# Binder replacements against a short chain dehydrogenase

The target is a short chain dehydrogenase family protein from Pseudomonadota.

Target sequence: MGSKVCAIVGMGTGVGAAVARRFGAEGYCVAMISRNAGKLERYEHELAARGVTAQGFVADAGSDESIVCAIESMRHAMPPPEVLVFNAAVPRESAPSVLDPEALAADLRIGVLGALIAARAVLPAMRAAGQGSILFTGGGLAMEPVAAAASLSVQKAALRNLVFSLHQELSPAGVHAAIVTIAGVLREGSLLDSARVADAFWTLHSQPGGQFAREIVLS

Starting minibinder: MKIMLFILPDLRFVILKAPTEEEIERKFEAVIAEAARESGRSPEEVEAEVHRMPGAGTDNDDYVQD

Here is the predicted structure of the unmutated complex.
């Protein structure tokens, strides 16, 4: 009698919190993975007040070992996740000609390599079950870069491309890899509020095999 | 700590940090007002063209540089 589990890497008060609430409303238990144990404790209490069962697991999205260890801890505390949402990225204000290559490398470890590592960690159980969703938060910077946000622009472009490859590889196995690309002007009550983003993740997760979309673009 | 990320119409990328939602909105309004003065446009016109990025900002404050 295990509950269904939604795992979120990059839990925070915006998209992560909205995803947690959305899947929680559908009866999912939420596994939250982020760097900050104190914030995870607060999120647990806030979600419990809304009737959502949630548990935090500390990890740095920039460390392979840290992510793998957190997912192993999650497996001992909860059933394997039916859905993973990867939402970590590094905002950095720098134009490309003055962007420190070491800083870019570190950012890519979080926003791109971290996504791959998290996907690889949850994938064996999803393959064995013949189902599961591995979903990612994208951004319009993947298509329309802004020089002052060079690092995030590269991160989102690389992530989008990687997700399309995962989608091709995993769809025949019944595993849905897909990206929600947040593009356009954000205002409260607009197309880009966090609740609308969470609905897009739910839509992707709910698609049956043979109908897997690789991307929802919100603008 | 709260953060807000946005791109101004002149393509500057702005990262705001503040302890509360109220304070971050006040900082946002100040940035918009200054951009409006710089461009000779109303604050409403400038704000209408701002691209906010709530997922990247509010969920990733632990990775924002000091």
């Amino acid at each position: 009698m295990g509950s269904k589990v939604c795992a979120i890497v990059g839990m925070g008060t915006g998209v992560g919190a909205a995803v947690a609430r959305r899947f929680g409303a559908e009866g999912y238990c939420v596994a939250m993975i982020s760097r900050n144990a104190g914030k995870l404790e607060r999120y647990e209490h806030e979600l419990a007040a809304r009737g959502v069962t949630a548990q935090g697991f500390v990890a740095d999205a920039g460390s392979d070992e840290s992510i793998v260890c957190a997912i192993e801890s999650m497996r001992h505390a909860m059933p394997p996740p039916e859905v993973l949402v990867f939402n970590a990225a590094v905002p950095r204000e720098s134009a490309p000609s003055v962007l420190d290559p070491e800083a870019l490398a570190a950012d890519l470890r979080i926003g791109v390599l971290g996504a791959l590592i998290a996907a690889r960690a949850v994938l064996p159980a999803m393959r064995a079950a013949g189902q599961g969703s591995i979903l990612f938060t994208g951004g319009g910077l993947a298509m329309e870069p802004v020089a002052a946000a060079a690092s995030l622009s590269v991160q989102k472009a690389a992530l989008r491309n990687l997700v399309f490859s995962l989608h091709q590889e995993l769809s025949p196995a019944g595993v849905h890899a897909a990206i929600v690309t947040i593009a356009g002007v954000l205002r409260e009550g607009s197309l880009l509020d966090s609740a609308r983003v969470a609905d897009a993740f739910w839509t992707l997760h709910s698609q049956p095999g043979g109908q897997f979309a690789r991307e929802i673009v919100l603008s | 700590m709260k953060i807000m990320l946005f791109i101004l119409p002149d393509l500057r990328f702005v990262i705001l940090k503040a302890p509360t939602e109220e304070e971050i909105e006040r900082k946002f309004e100040a940035v918009i007002a200054e951009a409006a003065r710089e461009s000779g446009r109303s604050p409403e016109e400038v704000e209408a063209e701002v691209h906010r990025m709530p997922g990247a900002g509010t969920d990733n404050d632990d990775y924002v540089q000091d």

All structures and changes in binding described here come from a computer model's assessment of predicted interfaces, not from measurements.

## E21Q

The binder's E21, in its first helix, has no steady contact with the target. With glutamine there, the modelled interface is essentially unchanged. The mutant has no reliable pose, so it says little about removing this charge. The starting design remains the incumbent, the best so far.

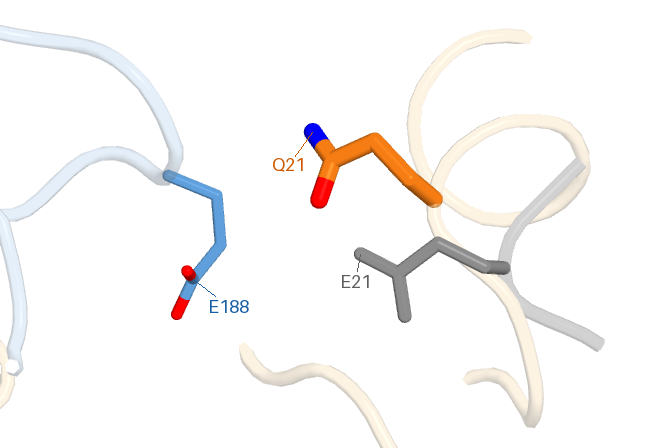
E21Q near target E188, with the old side chain in gray, the new one in orange and the target in blue. Only one of the repeated predictions is pictured each time, with dashes for its possible hydrogen bonds; the description keeps to bonds found in a majority of the models.

## I7V and P54F

Binder I7, in the first strand, rests against target V146, while P54, in a loop, has no lasting contact. Replacing both improves the modelled interface, and this mutant becomes the incumbent.

V7 still meets V146. F54 lies against target V185 and forms a backbone hydrogen bond with G184. The pose shifts, and binder M4 and E25 reach target R187, the latter through a salt bridge. The added contacts may explain the gain, but this pair alone cannot show which replacement is responsible.

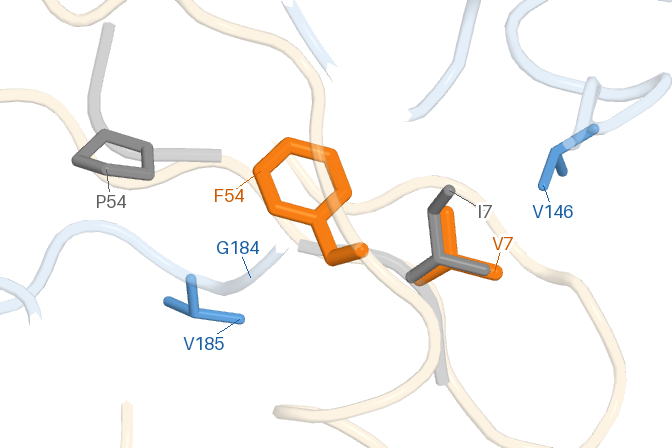
P54F and I7V with target V146, G184 and V185, the old binder overlaid on the new pose.

## F54P alongside V7

This mutant restores proline in place of F54, which contacts target G184 and V185, and keeps V7. The modelled interface deteriorates, so F54 stays.

P54 sits against target I182 and G184 but lacks the backbone hydrogen bond. The pose moves again, separating binder M4 and E25 from target R187. In this background, phenylalanine seems to support the more favorable placement.

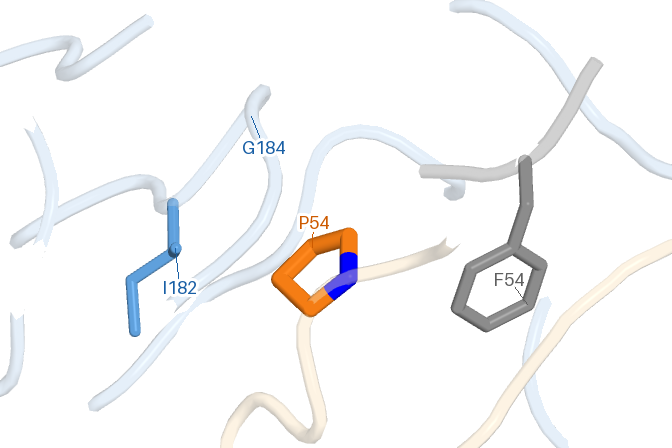
F54P with target I182 and G184, the old binder overlaid on the new pose.

## L5N and V7I

In the binder's first strand, L5 packs against target P91 and V7 against V146. With asparagine at 5 and isoleucine back at 7, the modelled interface improves. Both replacements are carried forward.

I7 keeps the V146 contact, whereas N5 only grazes target V185. Elsewhere, the backbone of binder M1 gains a hydrogen bond to target T13, and F54 now reaches G140 and E144. Since N5 touches so little, any benefit from it is probably indirect.

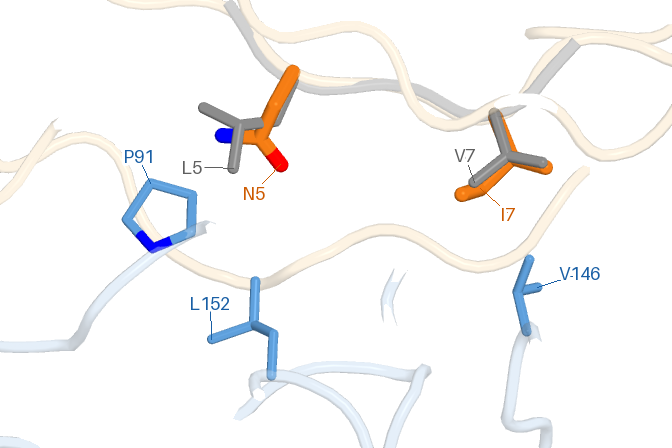
L5N and V7I with target P91, V146 and L152.

## F54P alongside N5 and I7

Binder F54, now packed against target G140, E144 and A183, is again replaced by proline. The modelled interface improves greatly, giving a new incumbent.

P54 settles against target L141 and E144. Its compact ring restricts the backbone and may suit the loop's present placement. The same replacement was unfavorable alongside L5 and V7, so the preference at 54 appears to depend on the first strand.

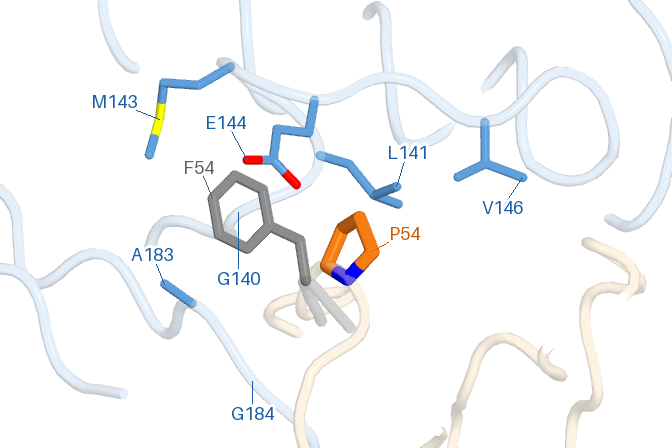
F54P with target G140, L141, M143, E144, V146, A183 and G184.

## H51N

H51, in the binder's second helix, hydrogen bonds to target R187. Asparagine leaves the modelled interface about level, and the incumbent stands.

The shorter N51 loses that bond and only brushes target V185. The bond therefore seems dispensable, perhaps because other binder residues also hold R187.

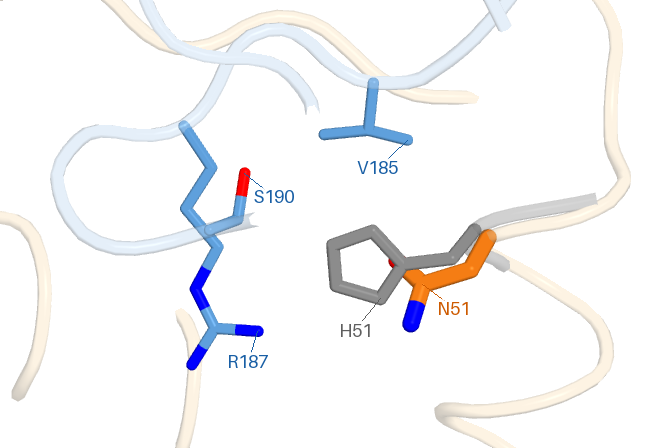
H51N with target V185, R187 and S190.

## E25Y

Binder E25, in the first helix, forms a salt bridge with target R187. When tyrosine takes its place, the modelled interface deteriorates, and E25 is retained.

Y25 lies against R187 and hydrogen bonds to the backbone of target E188, but binder M4 and H51 lose their R187 contacts. A bulky, neutral ring is probably a poor substitute for a carboxylate beside this positive charge.

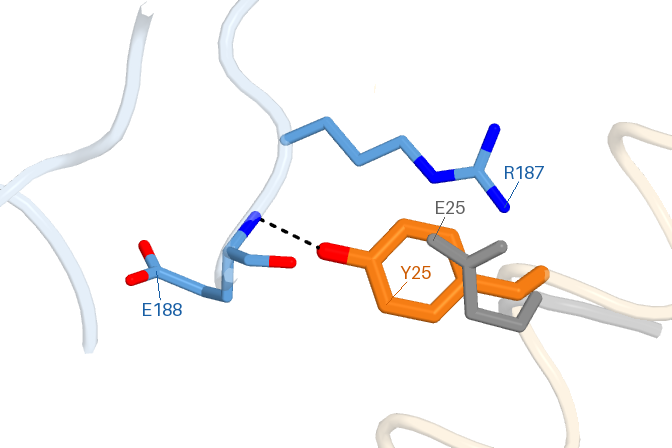
E25Y with target R187 and E188.

## Y63E and Q65E

In the binder's tail, Y63 packs against target R35, A61, V90 and I110, and hydrogen bonds to target D60 and the A61 backbone. Q65 just grazes target R92. Making both glutamate causes the modelled interface to deteriorate, and neither is kept.

E63 only skims target R35, A89 and V90, and E65 finds no steady partner. Losing the ring and its hydrogen bonds is the likelier cause, especially with an acid placed near target D60, though the two effects are not separated.

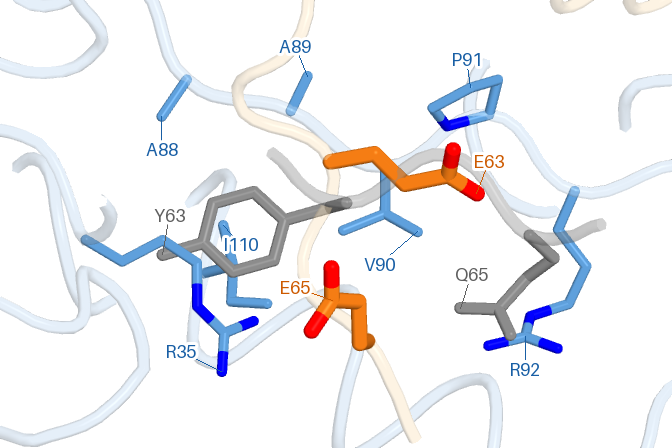
Y63E and Q65E with target R35, A88, A89, V90, P91, R92 and I110.

## F28L

F28, in the binder's first helix, lies against target R187. The modelled interface deteriorates sharply with leucine, so the incumbent is unchanged.

No dependable pose emerges, which leaves the reason uncertain. An aromatic face can interact favorably with arginine's charged group in a way leucine cannot, but F28 might also support the binder's own fold.

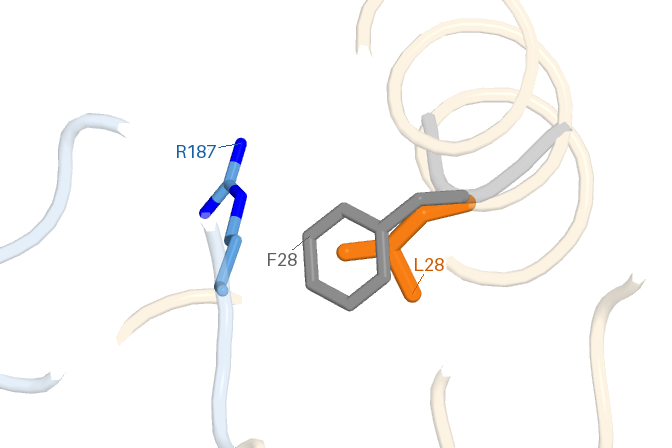
F28L with target R187, the mutant overlaid on the earlier design's pose.

## Y63F

This replacement removes only the hydroxyl from binder Y63, the residue that hydrogen bonds to target D60 and A61. A large deterioration of the modelled interface follows, and tyrosine stays.

F63 still packs against target R35, V90 and I110, but both hydrogen bonds are gone. The hydroxyl probably anchors the ring, consistent with glutamate also failing to reproduce these bonds. The contacts do not explain why this subtler change costs more than the glutamate pair.

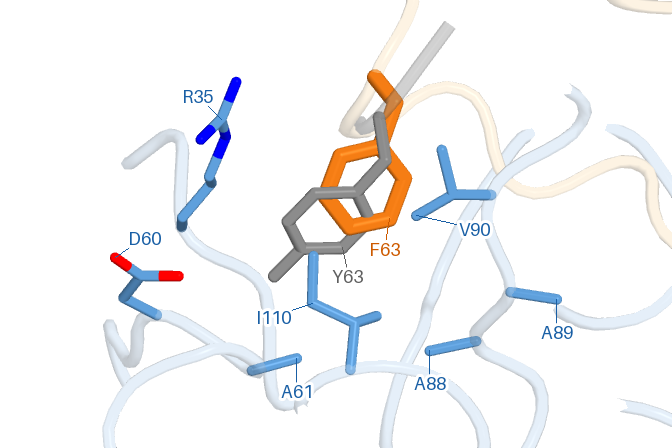
Y63F with target R35, D60, A61, A88, A89, V90 and I110.

## V64H

Binder V64, in the tail, rests on target P91. With histidine, the modelled interface deteriorates severely, and the mutant is set aside.

H64 still touches P91, while distant contacts disappear, including those of binder M1 with target T13 and binder E21 with target E188. A larger, more polar side chain may seat the binder less well, but the local contacts show no clear cause.

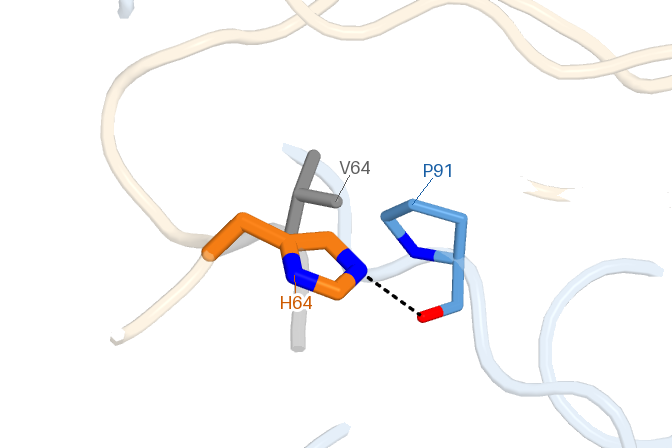
V64H with target P91.

## A56K and D62E

In the binder's long loop, A56 lightly touches target G139, L141, L152, K156 and G184. D62 hydrogen bonds to target S34 and R35 and forms a salt bridge with K39. Together, the replacements make the modelled interface deteriorate steeply, and both are dropped.

K56 merely brushes target L141, and E62 keeps none of aspartate's bonds despite having the same charge. Binder G55 and G57 also lose backbone hydrogen bonds to target G140 and K156. Either longer side chain could be displacing a closely fitted loop.

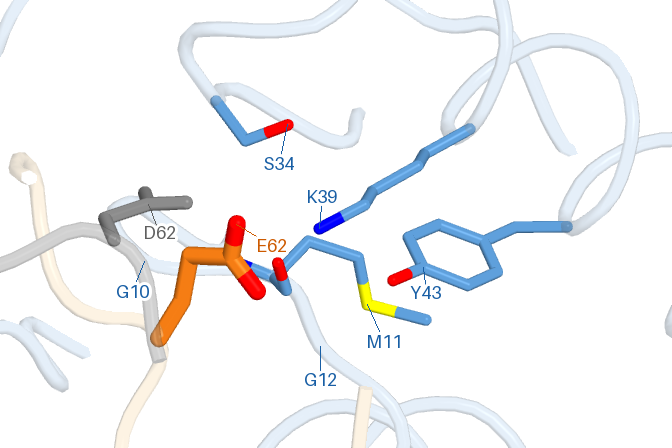
D62E with target G10, M11, G12, S34, K39 and Y43, the old binder overlaid on the new pose.

## E25V and V64T

Binder E25 pairs with target R187, and V64 sits against target P91. The modelled interface deteriorates when they become valine and threonine, leaving the incumbent in place.

V25 hardly reaches R187, while T64 keeps the P91 contact. The missing salt bridge would fit the result for E25Y, although threonine's added polarity may contribute too.

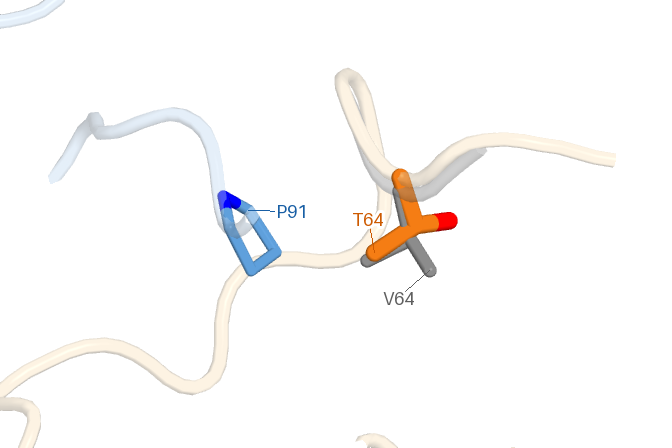
V64T with target P91.

## D62N

Here an amide replaces the carboxylate of binder D62, which engages target S34, R35 and K39. The modelled interface deteriorates markedly, so aspartate is kept.

N62 leaves those partners and lies against target A61 and A88. The pose shifts, costing binder M1, M4 and F6 their contacts as well. Asparagine keeps the size without the charge, and the earlier glutamate kept the charge without the size, suggesting that this site needs both.

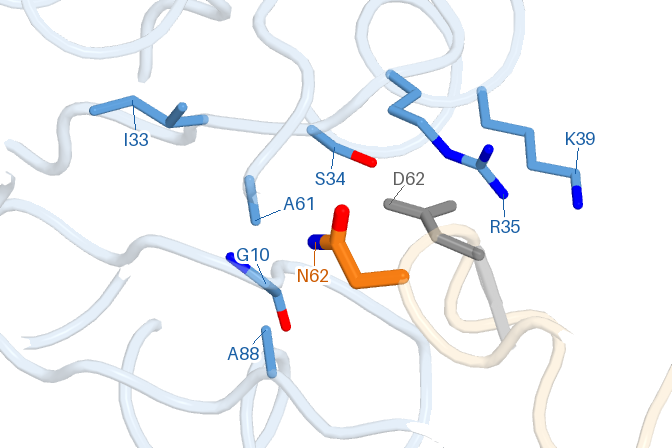
D62N with target G10, I33, S34, R35, K39, A61 and A88.

## G55K and A56G

The backbone of binder G55 hydrogen bonds to those of target G140 and L141, while A56 sits loosely by target G139, L141, L152, K156 and G184. With both replaced, the modelled interface deteriorates heavily, and the incumbent holds.

K55 preserves the backbone bonds and adds packing against target A183, G184 and V185, while G56 makes only faint contact. However, binder G57 loses its hydrogen bond to target K156. Moving the flexible glycine and adding bulk may distort the loop, but neither replacement can be blamed alone.

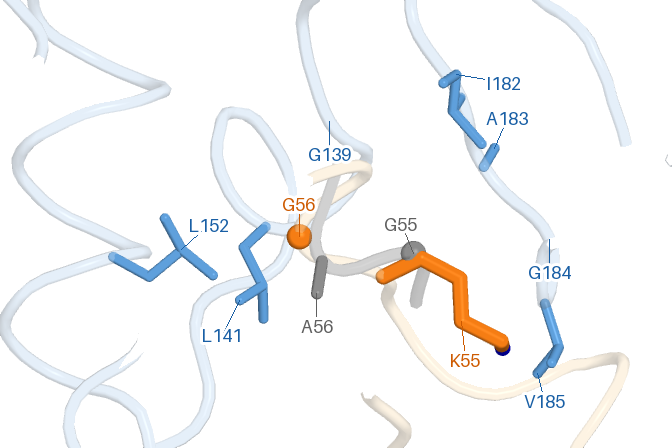
G55K and A56G with target G139, L141, L152, I182, A183, G184 and V185.

## The final design

The best design overall comes from F54P alongside N5 and I7.

Final sequence: MKIMNFILPDLRFVILKAPTEEEIERKFEAVIAEAARESGRSPEEVEAEVHRMPGAGTDNDDYVQD

Its interface is predicted with confidence and improves greatly on the starting one. Because positions 7 and 54 have returned to their original residues, L5N is the only net change and accounts for the predicted gain. N5 has no firm target contact, so it probably acts through how the binder folds or sits.

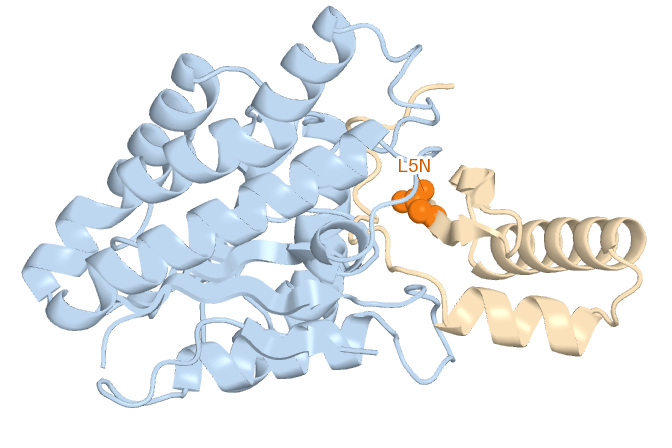
The final complex, with the target in pale blue, the binder in pale orange and the side chain that differs from the start as orange spheres.

## What this target wants from a binder

The predictions favor a tail anchored by a short acid at binder position 62, facing target S34, R35 and K39, and by tyrosine at 63, with its ring against target V90 and I110 and its hydroxyl reaching target D60 and A61. Beside these, compact valine at 64 suits target P91.

Around target R187, they favor an acid at binder position 25 and, with less structural certainty, an aromatic ring at 28. Histidine at 51 appears less important. In the first strand they prefer asparagine to leucine at 5. With N5 and I7 present, proline is preferred at 54, followed by the small G55 and A56 that follow the target surface near G140 and L141. Binder F13 and I15 also pack against target P91 and R92, though their preferences are untested.

The predictions argue against neutralizing binder D62 or E25, removing the Y63 hydroxyl, or putting histidine at 64. Lengthening D62 and placing lysine at 55 or 56 also look unfavorable, although those replacements were tried only in pairs.